# Editing a nanobody against a MarR family regulator

When a protein surface mixes greasy side chains with charged ones, a binder must cover the first kind without cutting the second off from water or a polar partner. That problem arises where a helical stretch runs into the C-terminal tail of our target, a MarR family DNA-binding transcriptional regulator from Shimia.

Target: MIQHIKDDEPFFPTDLPPEMMAVVGAFALVRQMESHLDDGVFEIQLSKQERRMVMFLNPPRRMGAMADVMGALPSSVTAMADALQDRGLLRRERDPDDGRVWRLALTETGEAAREETIRRVSKKFREISALTPEEIDTFWKLATKALPIPVLAKLASEGKE

Starting nanobody (VHH): QVQLQESGGGLVQAGGSLRLSCAASGSVDSINHMGWYRQAPGKEREFVATIKDGGRTEYADSVKGRFTISRDNAKNTVYLQMNSLKPEDTAVYYCAVVAIYYGRYAKIYVYWGQGTQVTVSS

Co-folded model of the target and the binder:
């Protein structure tokens, strides 16, 4: 419990170099975000991994690409896609460049679930972090700057390949 | 949209030098990372060098001391000076650029060039 920590006993050791404080701080922030989002009531309930899949399905993606970006086994991705399709959140379609290949796409309901996630995550981040809009802008720009291009490519919106 | 034009590849003897260029054109609010990757036949695309916003560079161990990455922000162009080339450097070299567009939501795109062949003969 954080509230039993005295002022002269910091939550983080203060003898760490700035690089380590940055890593520890980012990790702690992500854990606080996850804890508070787990307590939330969503109109469209999704598991953590299902929500990740929904977030990555803009634009539509081939099954193999989805497995790669999620760091998951293809069988797990298939099972999750089946479950979401049965719920009307995604559909399979033929790849327009190769009709032998399927890709996953959000339905209108899936897009609504994606938008709800964006709204709730954004609101919770503002509440937990108490950062100003300018500080949030600086934060994501620094995080982007710190990441290698292949990692950014997995996270990026649609770009030319 | 960003379009990438790579140039400077070709055939060179071992020990020789080449300078690759990649010019980014089109509408973009900011270009953050620029870099070079390479792919030899039958192998995975591998990291060669990157230059980040603010000028910080990073190199693969296999090219340190031989290759130099630089950028001209006014021209949105990244360069790779390749010295002391070895046959093992033979590959298709790809430029990569991280473009950022500001709007209601910031959008991050990664663009890849079509590649330029570098062949180092023994």
């Amino acid at each position: 419990m954080i509230q039993h920590i005295k002022d002269d006993e910091p939550f983080f050791p203060t003898d760490l170099p700035p690089e380590m404080m940055a890593v520890v701080g980012a990790f702690a922030l992500v854990r606080q975000m996850e804890s508070h989002l787990d307590d939330g009531v969503f109109e469209i309930q999704l598991s953590k991994q299902e929500r990740r899949m929904v977030m990555f399905l803009n634009p539509p993606r081939r099954m193999g690409a989805m497995a790669d970006v999620m760091g998951a086994l293809p069988s797990s991705v298939t099972a999750m896609a089946d479950a979401l399709q049965d719920r009307g959140l995604l559909r399979r379609e033929r790849d327009p460049d190769d009709g032998r290949v399927w890709r996953l796409a959000l339905t209108e309901t899936g897009e609504a679930a994606r938008e709800e996630t964006i709204r709730r995550v954004s609101k919770k981040f503002r509440e937990i972090s108490a950062l100003t809009p300018e500080e949030i802008d600086t934060f994501w720009k620094l995080a982007t700057k710190a990441l290698p291009i292949p990692v950014l490519a997995k996270l990026a919106s649609e770009g030319k390949e | 949209q960003v379009q990438l034009q790579e140039s400077g590849g070709g055939l060179v003897q071992a020990g020789g030098s080449l300078r690759l260029s990649c010019a980014a054109s089109g509408s973009v609010d900011s270009i953050n990372h620029m870099g070079w990757y390479r792919q030899a036949p039958g192998k995975e695309r591998e990291f060669v060098a990157t230059i980040k916003d603010g000028g910080r560079t990073e190199y693969a161990d296999s090219v340190k001391g031989r290759f130099t990455i630089s950028r001209d922000n006014a021209k949105n162009t990244v360069y790779l000076q390749m010295n002391s080339l070895k046959p093992e450097d033979t590959a298709v070299y790809y430029c990569a650029v991280v473009a950022i567009y500001y709007g209601r939501y910031a959008k991050i795109y990664v663009y890849w060039g079509q590649g330029t062949q570098v062949t180092v003969s023994s």

Numbering runs sequentially along each chain and follows no antibody scheme. All structures and binding outcomes here are predictions, with no affinity measurements behind them. Each mutant is made from the working design, the best so far, and compared with it. At the outset, the model cannot place the nanobody on the target with confidence.

## V98F

This edit enlarges a hydrophobic side chain in CDR3, where V98 has no reliable contacts yet. The mutant ranks lower and is dropped. Its placement is still uncertain, so contacts cannot explain the result.

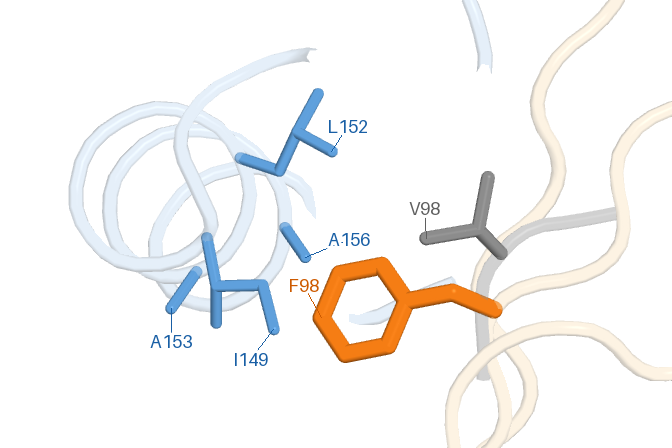
V98F near target I149, L152, A153 and A156, with the old side chain gray, the new one orange and target residues blue, as in all close-ups. Throughout, dashed lines are the polar contacts of just the one model drawn; the text goes by what most predictions agree on, which may be fewer bonds.

## D53S and Y111N

CDR2 gives up a negative charge and CDR3 an aromatic ring, neither with a known partner. The pair is predicted to diminish binding. No dependable pose emerges, and the effects of the two edits cannot be separated.

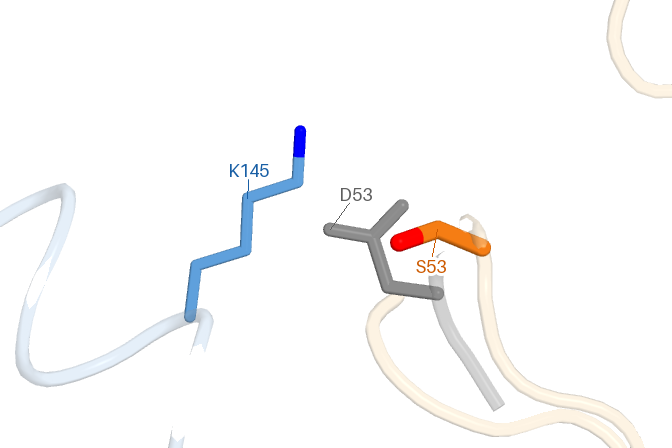
D53S near target K145, with the old binder laid onto the new pose.

## T50W and A96I

Two small residues without assigned contacts, T50 in CDR2 and A96 in CDR3, become bulkier and more hydrophobic. By the model, this mutant is less likely to bind. The added nonpolar surface does not settle the nanobody on the target.

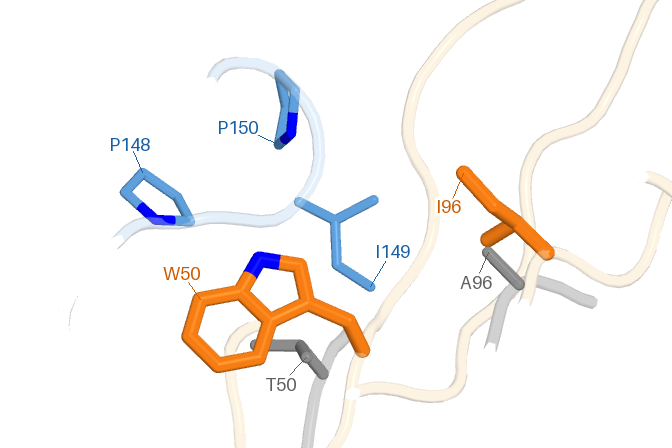
T50W and A96I near target P148, I149 and P150.

## Y105F and I108T

Within the still unplaced CDR3, Y105 loses its hydroxyl while I108 becomes smaller and more polar. Together the edits are expected to hurt. The pose remains too doubtful to say why.

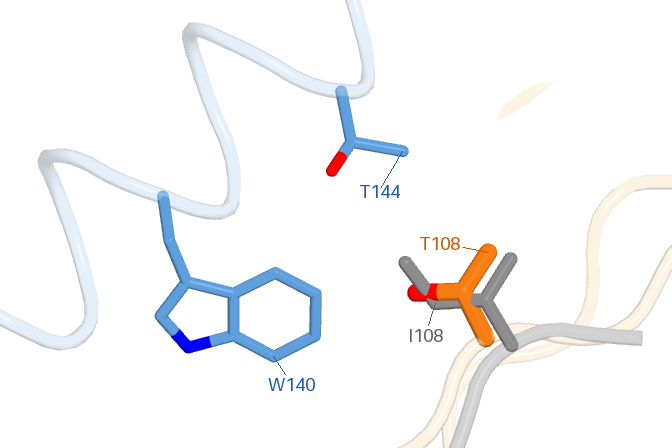
I108T near target W140 and T144.

## D53F

The CDR2 aspartate, still without a known partner, now becomes an aromatic residue. This ranks lower, again with no trustworthy pose. Both mutants that remove this carboxylate fall behind, which hints that it is useful.

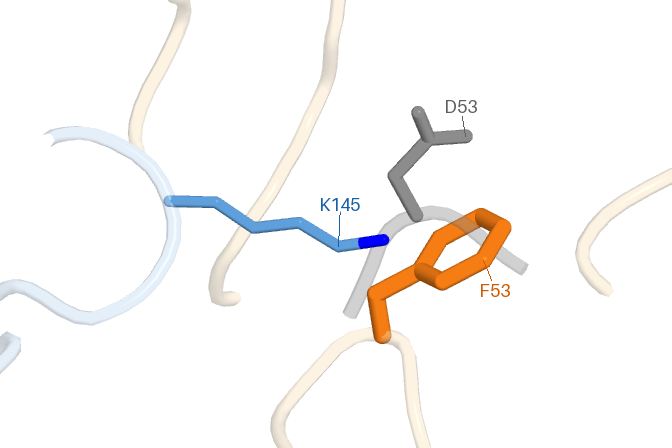
D53F near target K145.

## T50V and Y105E

Valine replaces the hydroxyl of CDR2's T50 with a methyl group, and glutamate puts a charge in place of CDR3's Y105. Neither old residue has established contacts. The model expects diminished binding and offers no firm geometry to explain it. The starting nanobody remains the working design.

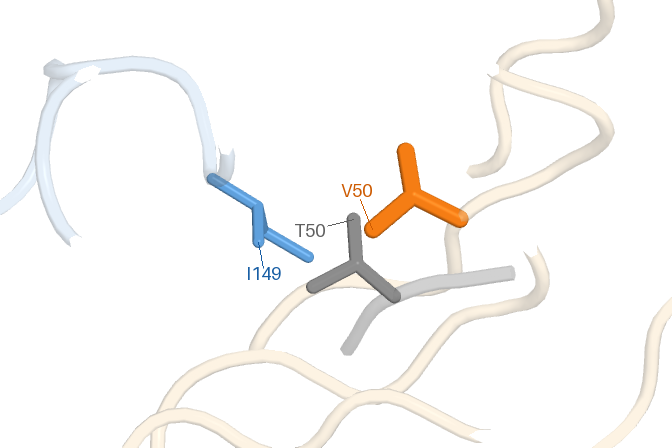
T50V near target I149.

## I100L and Y102S

In CDR3, where contacts are still undefined, I100 becomes its isomer leucine and Y102 shrinks to serine. The pair is predicted to boost binding, and it becomes the working design.

A credible pose now appears. L100 rests against target W140 and K141, while S102 hydrogen bonds to target D137 and K141. Leucine plausibly suits the indole ring and the lysine's hydrocarbon stem, and a short hydroxyl suits the charged groups. Neither edit can take sole credit.

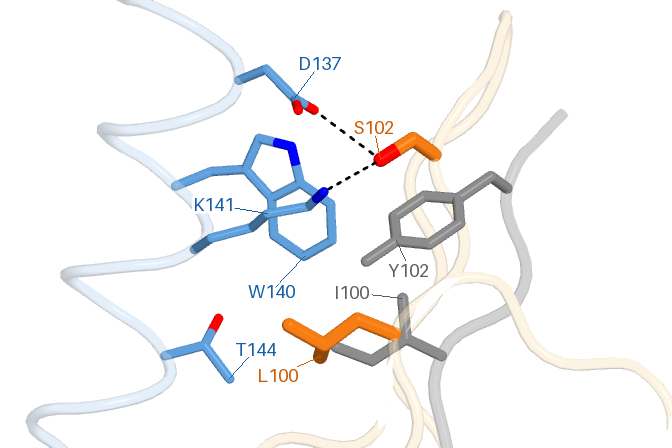
I100L and Y102S near target D137, W140, K141 and T144.

## V98M and S102Q

Both edits lengthen CDR3 side chains. V98 lies against target I149 and L152, and S102 bonds to target D137 and K141. The mutant ranks far lower, and the model can no longer place it reliably. One or both positions may lack room for a longer, more flexible residue.

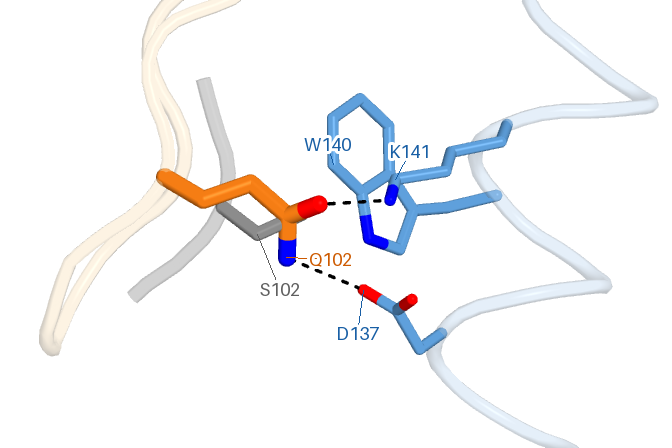
S102Q near target D137, W140 and K141.

## K107W

Tryptophan replaces a CDR3 lysine that only grazes target W140. Predicted binding is essentially unchanged, so K107 stays. The new ring merely brushes target W140 and S157, suggesting that this position is too peripheral for its chemistry to matter much.

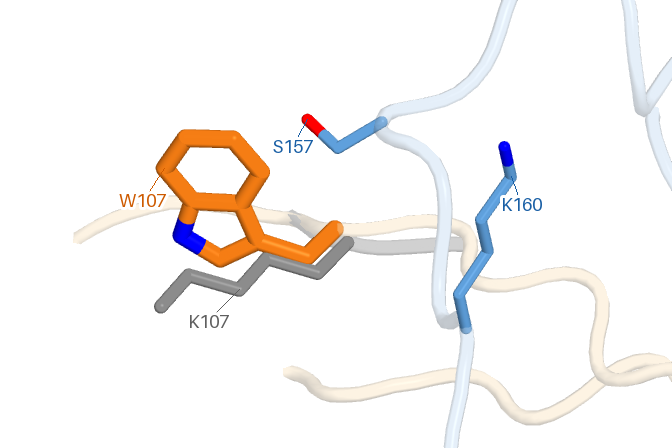
K107W near target S157 and K160.

## K52W

K52 in CDR2 leans on target K145 and hydrogen bonds to its backbone. With tryptophan here, the mutant ranks about level and is not adopted. W52 keeps both interactions, so the position apparently needs no positive charge if its side chain can supply packing surface and a hydrogen bond.

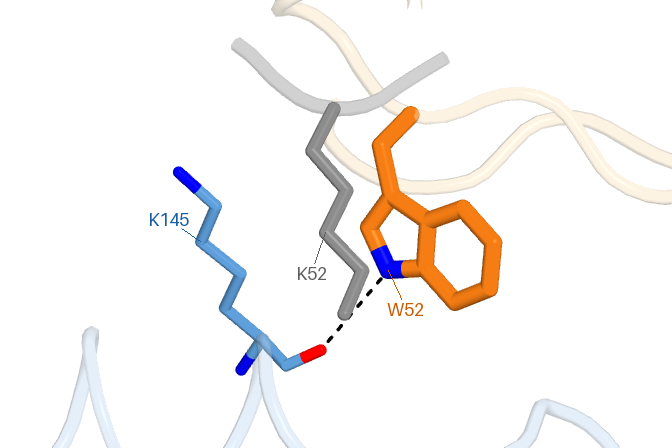
K52W near target K145.

## N32L and H33F

Two polar CDR1 residues turn hydrophobic. N32 touches target K145, while H33 contacts target K145 and I149 and hydrogen bonds to the backbone of K145 and L147. These edits are predicted to destabilize the complex, and the pose becomes uncertain. Phenylalanine cannot reproduce histidine's hydrogen bonds, a plausible cost, though L32 may also contribute.

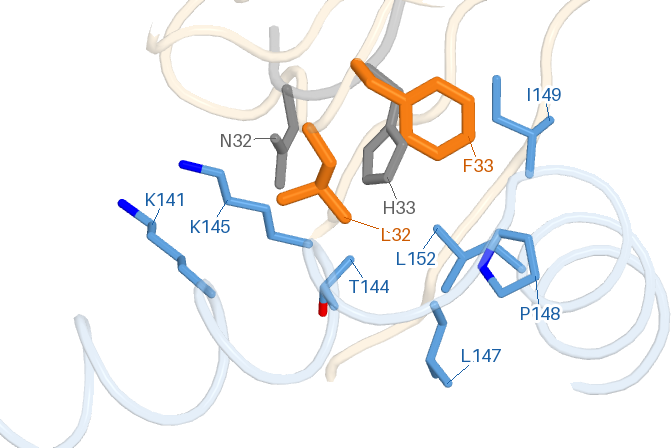
N32L and H33F, superimposed near target K145, L147, I149 and L152.

## Y109I

Y109 in CDR3 has no consistent contact with the target. Replacing it with isoleucine is expected to help, and the edit is carried forward. I109 only skims target S157, but elsewhere the binder's Y105 gains contact with target I118. The benefit may be indirect, perhaps through the shape of the loop.

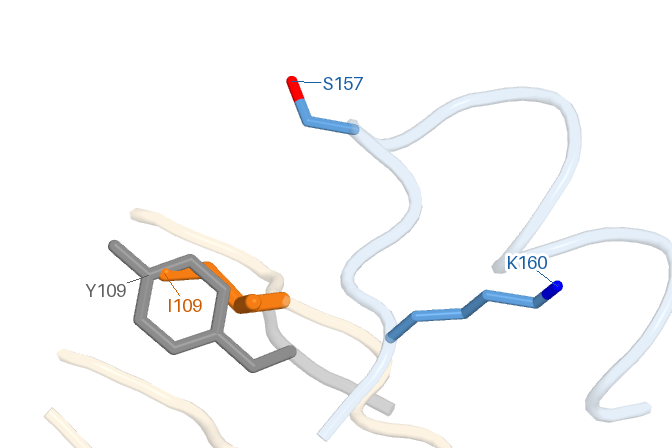
Y109I near target S157 and K160.

## V110F

Phenylalanine replaces a CDR3 valine that sits against target L152 and A153. The mutant is less likely to bind, by the model, and is set aside.

F110 contacts target I149, A153 and A156, and its backbone hydrogen bonds to that of target S157 and G159. The binder's H33 gains target L152 but loses its bond to the K145 backbone. Binder Y37 and A96 also lose target P150 and I149, respectively. The ring may win its contacts at the expense of others.

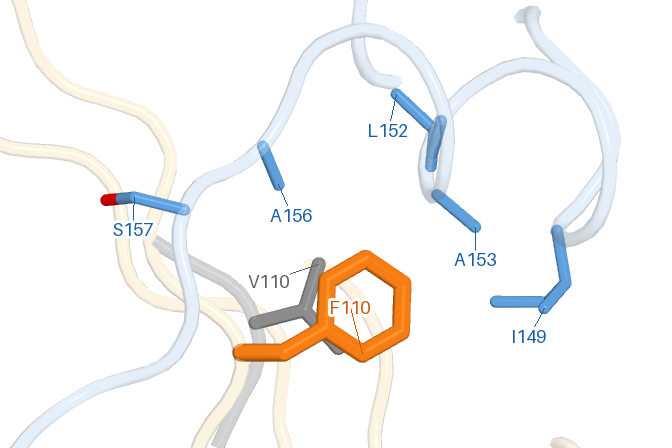
V110F near target I149, L152, A153, A156 and S157.

## N32T and V110F

The same CDR3 edit now comes with threonine in CDR1. In the working design, N32 lies against target K145, and V110 against target L152 and A153. This combination is predicted to boost binding greatly, and both edits are kept.

T32 makes only glancing contact with target K145. F110 covers target I149, L152 and A153, again with backbone bonds to S157 and G159. Target I149 and P150 trade the binder's Y37 for framework residue F47, and H33 again gains target L152 while losing its K145 backbone bond.

Because V110F alone ranks lower, N32T makes the difference in this background, perhaps by letting the interface settle around the ring. N32T is not tested alone, so we cannot tell how much it needs F110.

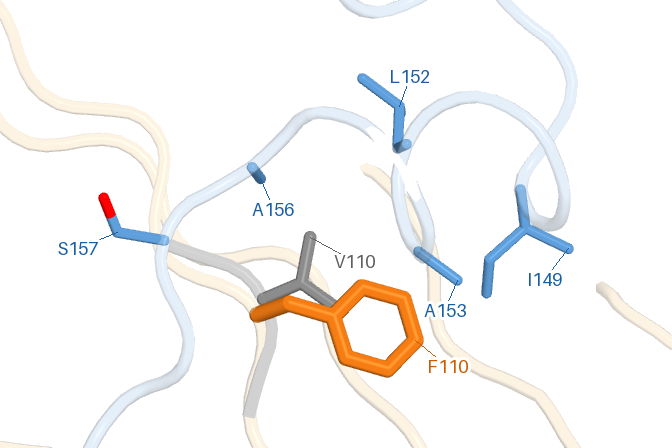
V110F, from the double mutant, near target I149, L152, A153, A156 and S157.

## A96F and S102T

In CDR3, A96 lightly touches target I149, and S102 bonds to target D137 and K141. Enlarging both is predicted to destabilize the complex severely.

T102 keeps the hydrogen bonds and adds packing with target D137. F96 and binder Y37 meet target I149, but V98 loses it, F47 loses target P150, and H33 loses its bond to the target L147 backbone. Crowding around I149 is a plausible cause, although threonine's share is unknown.

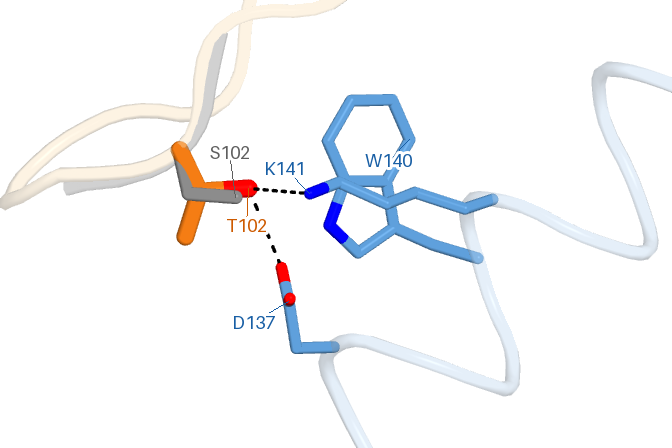
S102T near target D137, W140 and K141.

## T32L

Leucine replaces the CDR1 threonine at the edge of target K145. The design ranks much lower. L32 presses against target T144 and K145, while neighboring H33 loses target K145, L152 and its bond to the L147 backbone. Both mutants carrying L32 fall behind, suggesting that bulk here displaces the more valuable histidine.

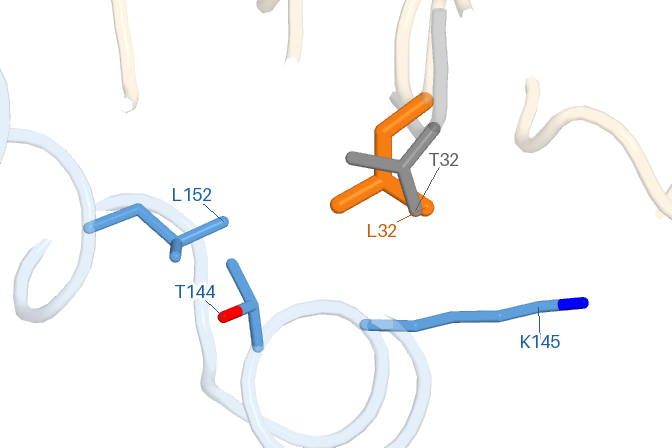
T32L near target T144, K145 and L152.

## Y101M

Y101 in CDR3 has only marginal contact with target W140. Methionine in its place is expected to hurt. M101 is just as marginal, and binder I108 gains hydrogen bonds to target S157, but F47 loses target P150 and K52 no longer packs against target K145. Local contacts do not explain the drop, though the tyrosine may help shape the loop.

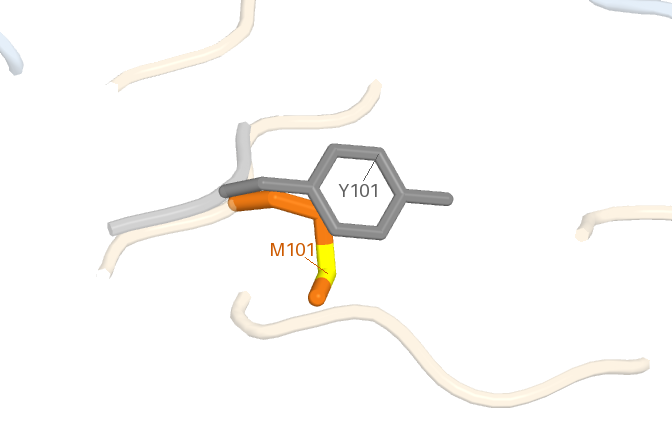
Y101M, with no target residue close enough to be drawn.

## L100E

A carboxylate replaces the CDR3 leucine resting on target W140 and K141. The model predicts sharply diminished binding.

E100 still touches both and adds a hydrogen bond to target T144, but forms no salt bridge with K141. Binder K52 and I108 gain bonds to the target backbone, while F47 loses target I149 and P150, and V98 loses I149. The new bonds probably cannot repay the lost hydrophobic packing and the cost of drawing a charge out of water.

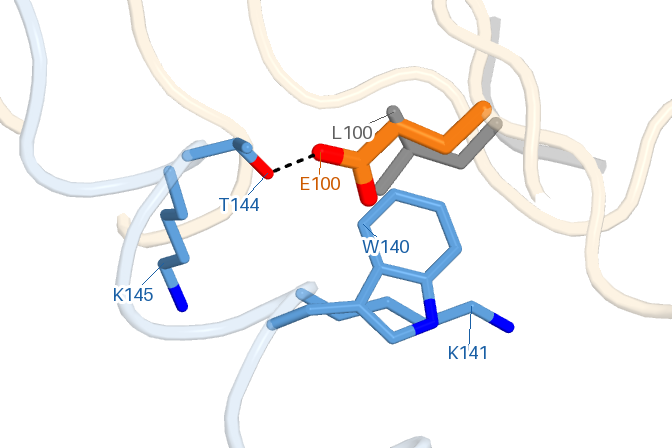
L100E near target W140, K141, T144 and K145.

## What this target wants

The best design carries N32T, I100L, Y102S, Y109I and V110F. It ranks far above the start, and its predicted interface is moderately confident.

Final sequence: QVQLQESGGGLVQAGGSLRLSCAASGSVDSITHMGWYRQAPGKEREFVATIKDGGRTEYADSVKGRFTISRDNAKNTVYLQMNSLKPEDTAVYYCAVVALYSGRYAKIIFYWGQGTQVTVSS

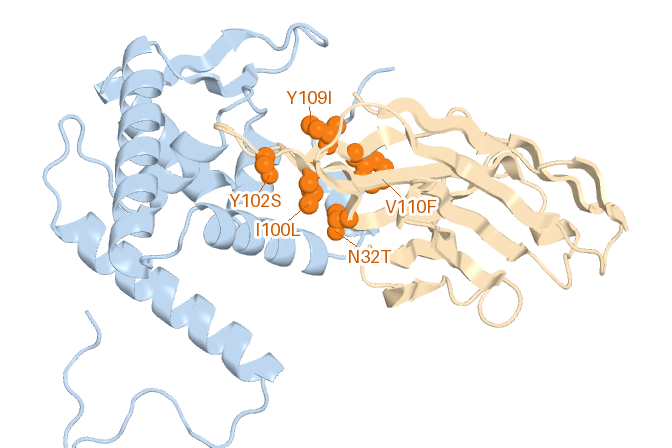
The final complex, with the target pale blue, the binder pale orange and side chains that differ from the start as orange spheres.

The predictions favor hydrophobic cover on two target patches. I149, P150, L152 and A153 meet a surface formed by binder F47, T50, V98 and F110, with the ring at 110 favored when T32 accompanies it. Target W140 takes the aliphatic binder residues L100, A106 and I108.

Polar groups do best in specific places. A small hydroxyl at binder position 102 serves target D137 and K141. Binder H33 combines packing with a bond to the target L147 backbone. Target K145 takes a salt bridge from D53 and a backbone bond from position 52, where lysine and tryptophan do about equally well. Along the target's tail, the F110 backbone pairs with S157 and G159, Y111 lies against G159, and framework W112 bonds to E158.

The predictions argue against leucine at binder position 32, a negative charge at 100, and replacing D53 or Y101. Extra bulk at 96, 98 or 102 also looks unfavorable, though mostly on evidence from paired edits. Above all, they discourage gaining a local contact at the cost of H33's grip or the packing around target I149 and P150.